# Designing a minibinder for a Capnocytophaga cupin

The target is a cupin type-2 domain-containing protein from Capnocytophaga.

Target sequence: MRKYPLLLVLLPLGLQAQMKQIIEKEENVITDVMTASMLKDVTYKDDKPNVEVILETEFTKEVRITFKEGQIMKRHKAPRAIVVQVLEGKIDFEVGETIYQLNKGDFITLKATIVHELKALENSVVRLSLSKYETQEIEKSKK

Starting binder sequence: MSASAKSYQEDIEEAKEKFKEKMKGAKNDDEYVEREDELMKEMEKKGYDDNFLNDLFYLQIKLAP

Modelled complex:
Amino acid sequence: MRKYPLLLVLLPLGLQAQMKQIIEKEENVITDVMTASMLKDVTYKDDKPNVEVILETEFTKEVRITFKEGQIMKRHKAPRAIVVQVLEGKIDFEVGETIYQLNKGDFITLKATIVHELKALENSVVRLSLSKYETQEIEKSKK
Amino acid sequence: MSASAKSYQEDIEEAKEKFKEKMKGAKNDDEYVEREDELMKEMEKKGYDDNFLNDLFYLQIKLAP
Repeated sequence: MRKYPLLLVLLPLGLQAQMKQIIEKEENVITDVMTASMLKDVTYKDDKPNVEVILETEFTKEVRITFKEGQIMKRHKAPRAIVVQVLEGKIDFEVGETIYQLNKGDFITLKATIVHELKALENSVVRLSLSKYETQEIEKSKK
Repeated sequence: MSASAKSYQEDIEEAKEKFKEKMKGAKNDDEYVEREDELMKEMEKKGYDDNFLNDLFYLQIKLAP
């Protein structure tokens, strides 16, 4: 069932777009199908990588990390398995003594607790995907 | 059974503040990673699921200098 708040009809086009975006943000948490883009409205920071959630659902948190050439995301580890994909640019992805050079389109997966570091060889846009395990599997299936 | 949304958000805010304080004293990258690990283990005891740990990880990489 569609809901049409009366006030949306009376608003200027720019304000209607803002309200629609706010409503869609709230619904993104609870709807079955959501879309987003890692490559729209890309921004960078001068002093460190820019980290931003682009889409979050009950089963994934999709994070964009942007790097200016030479920026480093220093050694760290994730508590769960992750997928890291380069959408633009080139990343040196270091794990221990090994450097995996990731070009546009490449991705790498890591198990939990693997220490890693990223260095951008050019301005880069990186997707970090954080899977959410279903509570049912963690809580044990009800059989 | 999930925790209430209010408790979850309160614990996220607690972790955010603890992250800011615990990381200030790190002398090198190894100690920084160790302090992150200690905080994760501490927060894991609250009994939330892995989504909570992923939220904490996001905060850590966003707040890192």

All structures and binding effects described here come from computation, and none has been measured in a laboratory.

## Round 1

Problem: What happens when the binder changes E to L at position 36, in helix 2, and D to Q at position 55, in helix 3?

Solution: Predicted affinity decreases, so the starting design stays. Binder D55 forms a salt bridge with target K61, despite lying near the like-charged target E56. Neutral Q55 keeps only a hydrogen bond to that lysine, suggesting that the attraction outweighs the repulsion. L36 also gives up the glutamate's faint contact with target H76.

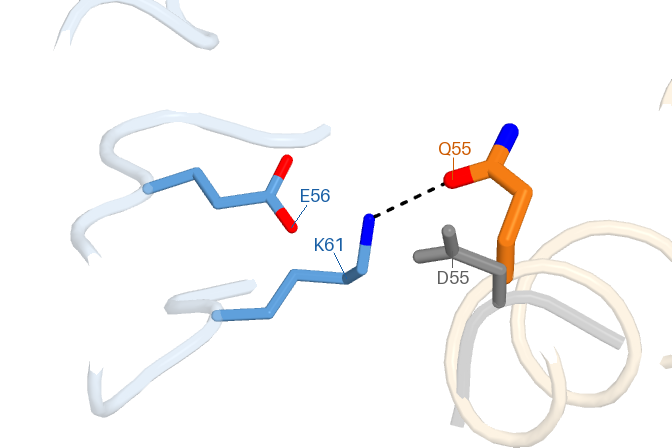
D to Q at position 55 near target E56 and K61, with the old side chain gray, the new one orange and target residues blue. Each close-up shows one of several predicted models, with close polar atoms joined by dashes; the description keeps to bonds found in a majority of the models.

## Round 2

Problem: How does the binder fare with M to R at position 40 and K to G at position 62?

Solution: The predicted effect is strongly negative, and no reliable complex emerges. In the starting design, M40 rests against target P79, while K62 packs against target V51 and hydrogen-bonds with target K48 and V51. Arginine may be unwelcome on this positively charged loop, and glycine may loosen helix 3.

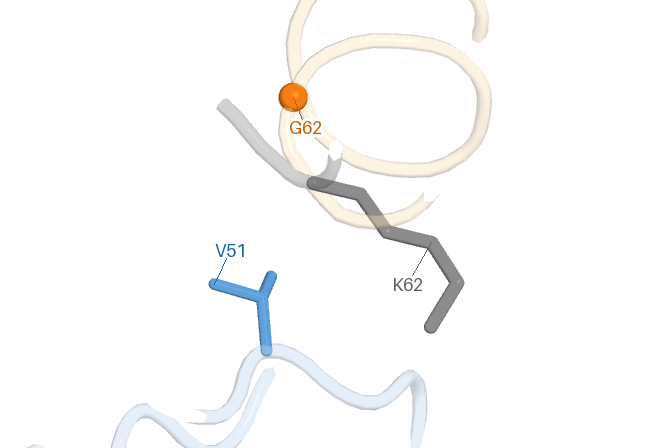
K to G at position 62 beside target V51, overlaid on the earlier pose.

## Round 3

Problem: What follows from M to L at position 1, L to I at position 53, F to M at position 57 and I to K at position 61?

Solution: These replacements are predicted to impair binding severely, leaving the binder's placement uncertain. M1 has no lasting target contact, but the others form a nonpolar face of helix 3: L53 meets target P79, F57 lies against target H76 through P79 and L130, and I61 touches target V51 and M73. Losing the ring or introducing charge could disrupt that face.

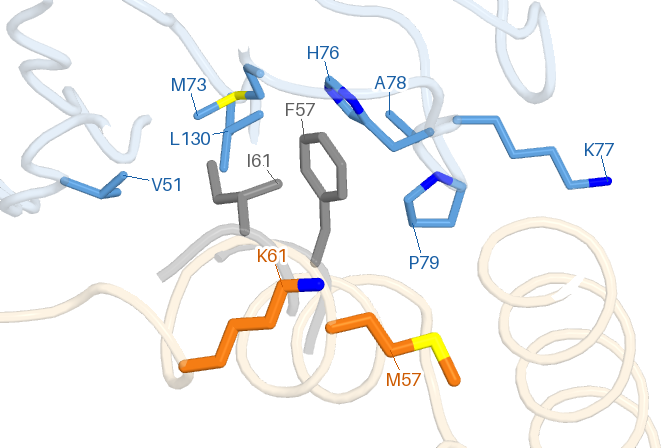
F to M at position 57 and I to K at position 61, overlaid on the earlier pose near target V51, M73, H76 through P79 and L130.

## Round 4

Problem: What do Y to R at position 32 and N to Q at position 54 do?

Solution: The pair is predicted to improve binding and becomes the best design so far. Binder Y32 has no stable target contact, whereas R32 hydrogen-bonds to the backbone of target R75. Q54 loses the asparagine's hydrogen bond to the target S131 backbone, but keeps target L130 and adds packing against target R80. Longer reach may help at either position.

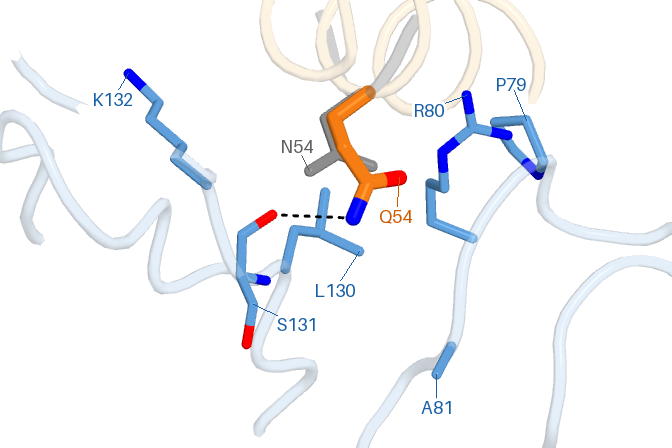
N to Q at position 54 among target R80, L130 and S131.

## Round 5

Problem: How does helix 3 respond to N to Y at position 51 and L to V at position 53?

Solution: Predicted affinity decreases sharply, with no dependable pose to inspect. Before the replacements, binder N51 lies against target K132 and L53 against target P79. Tyrosine might crowd the first site, while valine is shorter and less suited to a helix than leucine.

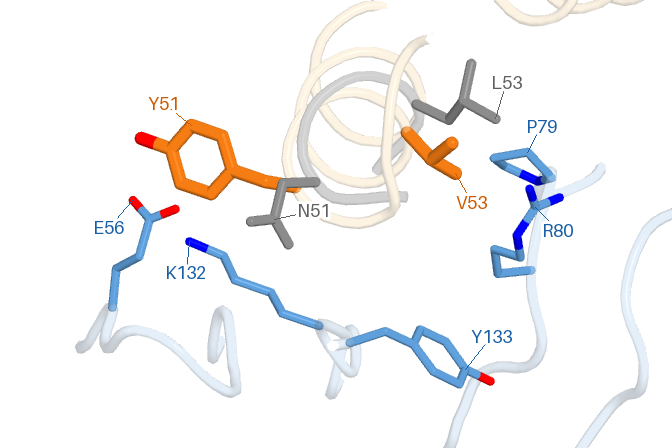
N to Y at position 51 and L to V at position 53, overlaid on the earlier pose near target P79 and K132.

## Round 6

Problem: What is the effect of N to D at position 51 with F to M at position 57?

Solution: This combination is predicted to weaken binding greatly, and the complex cannot be placed with confidence. Aspartate adds charge where N51 meets target K132. Methionine, as in round 3, removes the ring lying between the target's H76 to P79 stretch and L130. A flexible chain may fill that space poorly, though neither round tests it alone.

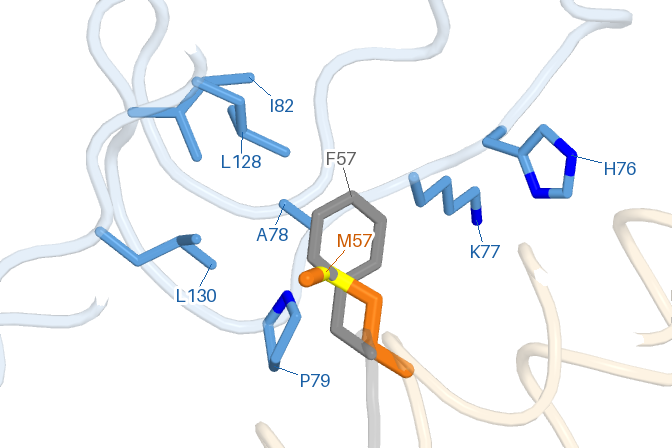
F to M at position 57 among target H76 through P79, I82, L128 and L130.

## Round 7

Problem: What comes of D to W at position 30, R to Q at position 32, Q to R at position 54 and I to S at position 61?

Solution: The predicted effect is heavily negative, and no trustworthy arrangement results. Binder D30 and R32 normally hold target R75 by a salt bridge and a backbone hydrogen bond, and tryptophan cannot supply the former. R54 adds positive charge where glutamine meets target R80, and S61 removes nonpolar bulk from target V51 and H76. Any of these could contribute.

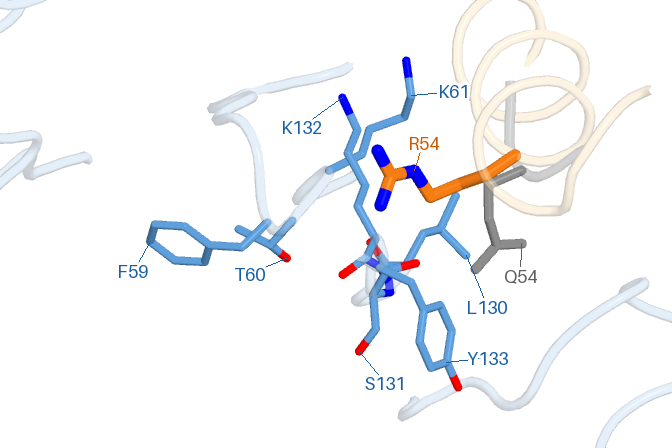
Q to R at position 54, overlaid on the earlier pose near target K61, L130, K132 and Y133.

## Round 8

Problem: How do L to S at position 53 and Q to S at position 54 affect the design?

Solution: They are predicted to impair binding and are not kept. Binder S53 still touches target P79, but S54 trades target R80 and L130 for K61 and K132. Binder D50 also stops packing against target R80. The small serines probably cover this surface less fully.

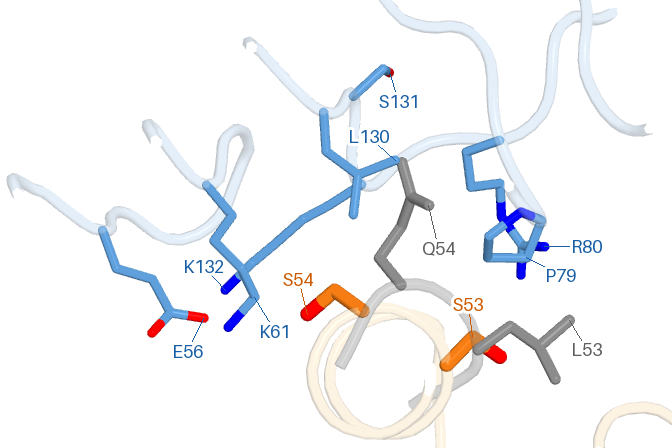
Q to S at position 54 and L to S at position 53 near target K61, P79, R80, L130 and K132.

## Round 9

Problem: What results from L to F at position 39, F to Y at position 57, Y to I at position 58 and Q to M at position 60?

Solution: Predicted affinity increases, and all four carry forward. Binder Y57 preserves the ring's packing and adds a hydrogen bond to target H76. I58 keeps target V53, K61 and V63, exchanging V51 for L130. Positions 39 and 60 make no lasting target contact before or after. The new hydroxyl at 57 is a plausible contributor, but its share is not isolated.

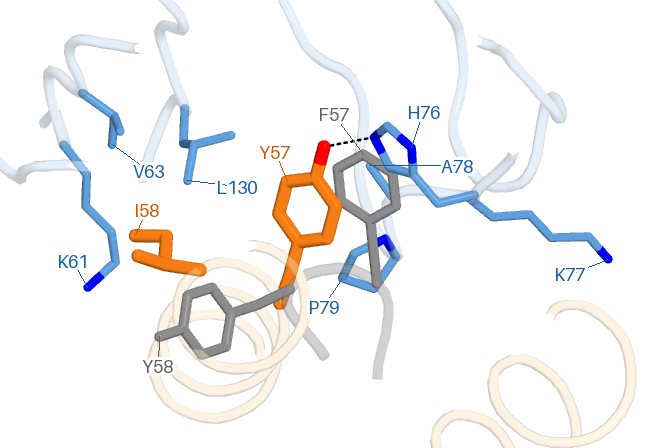
F to Y at position 57 and Y to I at position 58 near target K61, V63, H76, P79 and L130.

## Round 10

Problem: What happens with D to E at position 30 and L to K at position 53?

Solution: The predicted effect is negative. Binder E30 retains the charge but only grazes target R75, losing the salt bridge. K53 still meets target P79, yet binder M40 loses that proline and binder E44 loses a salt bridge with target R80. Lysine may sit poorly so near that arginine.

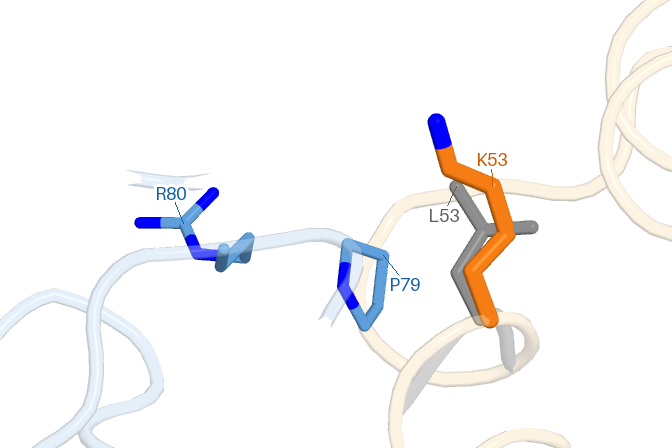
L to K at position 53 beside target P79 and R80.

## Round 11

Problem: How does the design fare with L to E at position 53 and D to H at position 55?

Solution: Predicted affinity decreases. Binder H55 makes only glancing contact with target K61, where aspartate forms a salt bridge. E53 stays on target P79, but the bridge from binder E44 to target R80 again disappears. With serine and lysine also appearing in rejected variants, position 53 seems to prefer a nonpolar residue.

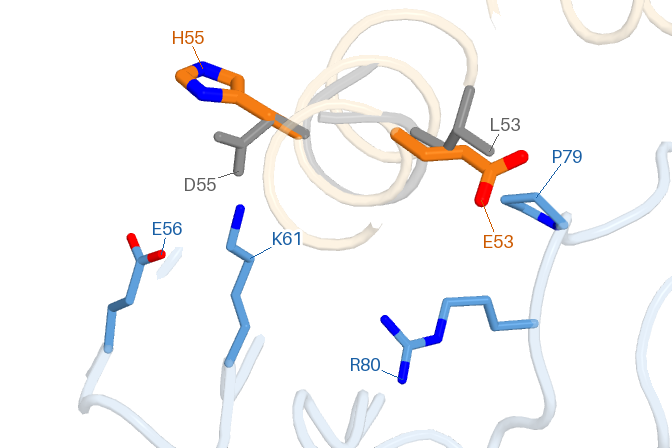
L to E at position 53 and D to H at position 55 near target E56, K61, P79 and R80.

## Round 12

Problem: What do R to F at position 32 and E to L at position 36 do on helix 2?

Solution: They are predicted to weaken binding drastically, leaving no convincing pose. Phenylalanine cannot make arginine's side-chain hydrogen bond to the target R75 backbone, and leucine replaces a glutamate that brushes target H76. The starting design manages without that bond, so its loss is an incomplete explanation.

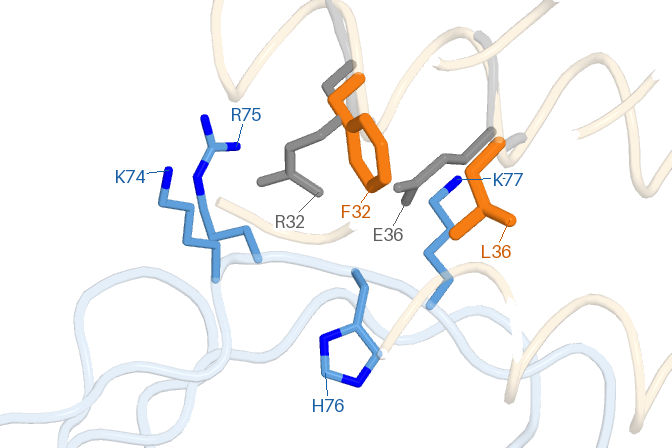
R to F at position 32 and E to L at position 36, overlaid on the earlier pose near target K74 through K77.

## Round 13

Problem: What follows from D to E at position 37 and D to E at position 55?

Solution: The longer acids are predicted to impair binding. Both salt bridges survive, binder E37 with target K77 and binder E55 with target K61. Nearby, binder Q54 loses target K61 and binder I58 loses target V53. Extra length may disturb neighboring packing, but the contacts offer no clear cause.

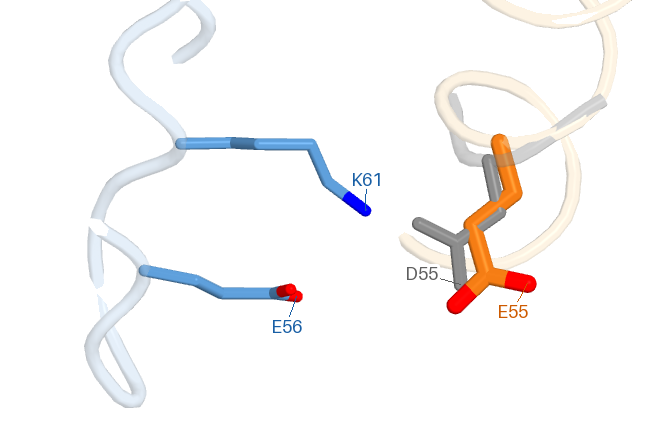
D to E at position 55 beside target E56 and K61.

## Round 14

Problem: What is the effect of E to Q at position 44 with I to W at position 61?

Solution: Predicted affinity decreases steeply. Neutral Q44 gives up the salt bridge to target R80. Binder W61 keeps target V51 and H76 and also reaches M73, so added contact is no guarantee of a gain. The lost charge pair or an awkward fit of the large ring could be responsible.

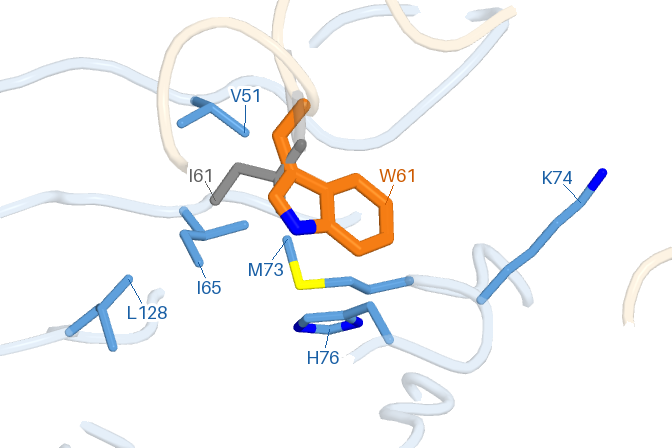
I to W at position 61 among target V51, I65, M73, H76 and L128.

## Round 15

Problem: What comes of L to F at position 53 and I to Y at position 58?

Solution: Together they are predicted to strengthen binding, giving a new best design so far. Binder F53 extends leucine's contact with target P79 to R80. Y58 regains target V51 and releases L130. Binder N51 and Q54 also gain hydrogen bonds to the backbones of target Y133 and A81, respectively. The broad rings may seat helix 3 more snugly.

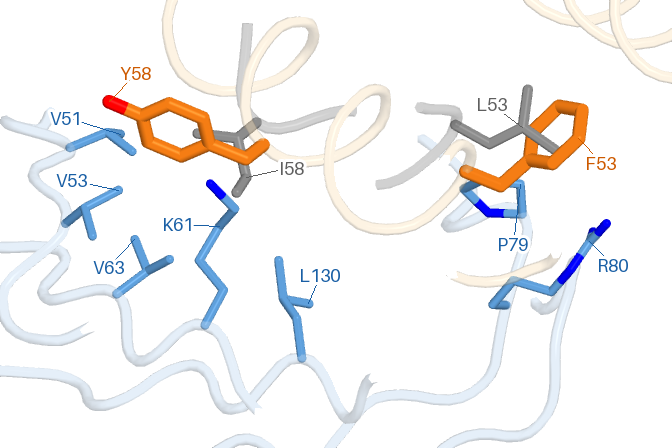
I to Y at position 58 and L to F at position 53 near target V51, V53, K61, V63, P79 and R80.

## Round 16

Problem: How do E to M at position 44 and Y to L at position 58 affect the design?

Solution: The predicted effect is strongly negative. Binder M44 touches target P79 instead of forming a salt bridge with R80. L58 keeps target V63 and gains L130, but loses V51, V53 and K61. Since isoleucine serves at 58 in round 9, a ring is not essential; the reduced coverage or the missing acid may matter more.

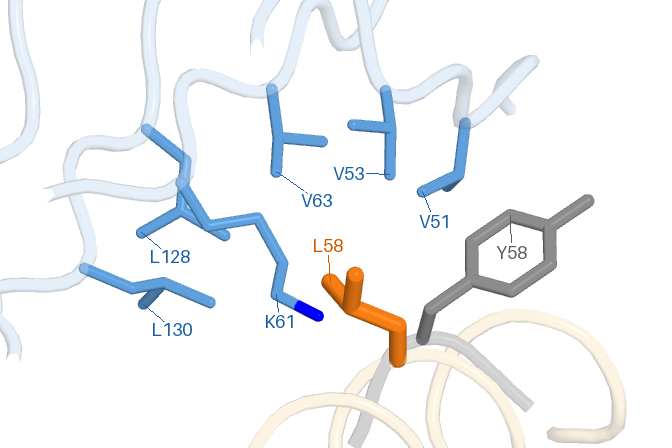
Y to L at position 58 near target V51, V53, K61, V63 and L130, with the old binder overlaid on the new pose.

## Round 17

Problem: What results from R to H at position 32, D to Q at position 55, Y to R at position 57 and L to F at position 63?

Solution: These are predicted to impair binding profoundly, and the pose becomes unreliable. Binder D55's salt bridges with target K61 and K132 cannot survive neutralization. R57 brings charge to a site where tyrosine packs against target I82, L128 and L130, a likely mismatch. H32 may not reach the target R75 backbone, while L63 only skims target K48 to begin with.

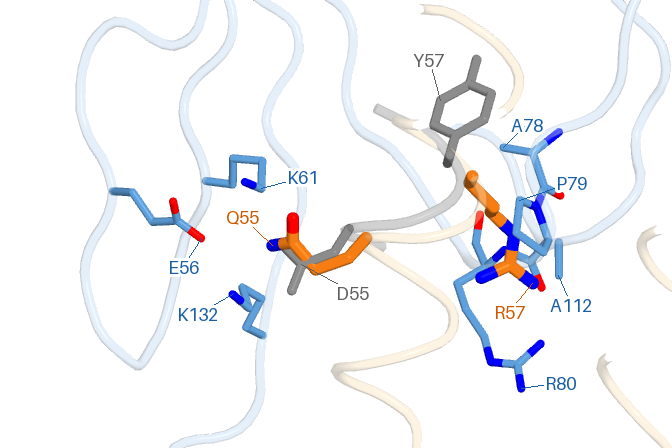
Y to R at position 57 and D to Q at position 55, overlaid on the earlier pose near target E56, K61, P79 and K132.

## Round 18

Problem: What happens with Y to Q at position 57 and P to T at position 65?

Solution: Predicted affinity decreases greatly. Binder Q57 keeps target A78 and P79 but loses tyrosine's hydrogen bonds to H76 and H116 and its packing against I82, L128 and L130. At the binder's tip, T65 engages target K48 and V51, while binder K62 loses contacts with both. The underfilled site at 57 is the likelier cause.

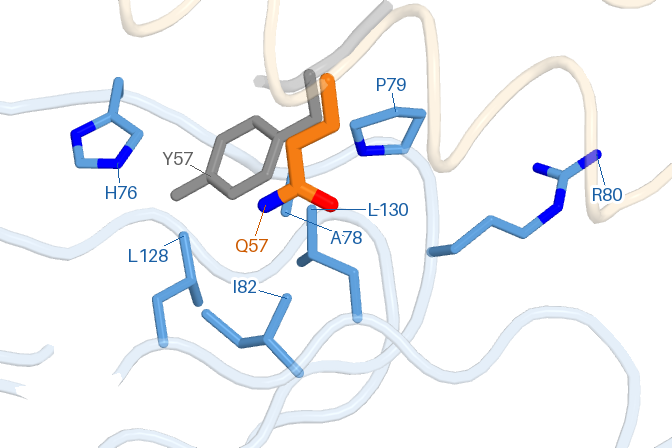
Y to Q at position 57 among target H76, A78, P79, I82, L128 and L130.

## What this target wants from a binder

The best design overall comes from round 15, and its predicted binding is far stronger than the starting design's. It differs at R32, F39, F53, Q54, Y57 and M60.

Final binder sequence: MSASAKSYQEDIEEAKEKFKEKMKGAKNDDERVEREDEFMKEMEKKGYDDNFFQDLYYLMIKLAP

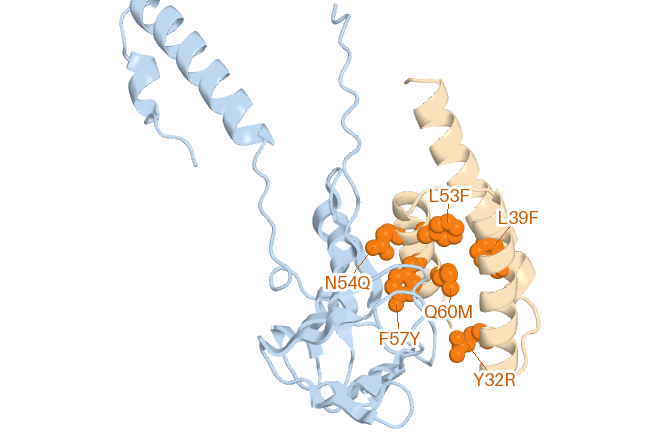
The final complex, with the target pale blue, the binder pale orange and side chains that differ from the start as orange spheres.

The predictions favor an interface centered on helix 3. Binder position 57 suits an aromatic ring, with tyrosine both packing against nonpolar residues and hydrogen-bonding to target H76 and H116. Beside it, F53 covers target P79 and R80, Y58 spans target V51, V53, K61 and V63, and a medium-sized nonpolar residue at 61 meets target V51. N51 and Q54 supply hydrogen bonds to the target backbone, as does K62.

Around this core, the predictions favor acids facing the target's positive charges: binder D30 with target R75, D37 with K77, E44 and D50 with R80, and D55 with K61 and K132. Binder R32 adds a hydrogen bond to the target R75 backbone.

Although no replacement is tested alone, the predictions argue against losing the ring at 57, putting small or charged residues at 53, moving from isoleucine to polar or very large residues at 61, neutralizing 44 or 55, and lengthening the aspartates at 30, 37 and 55.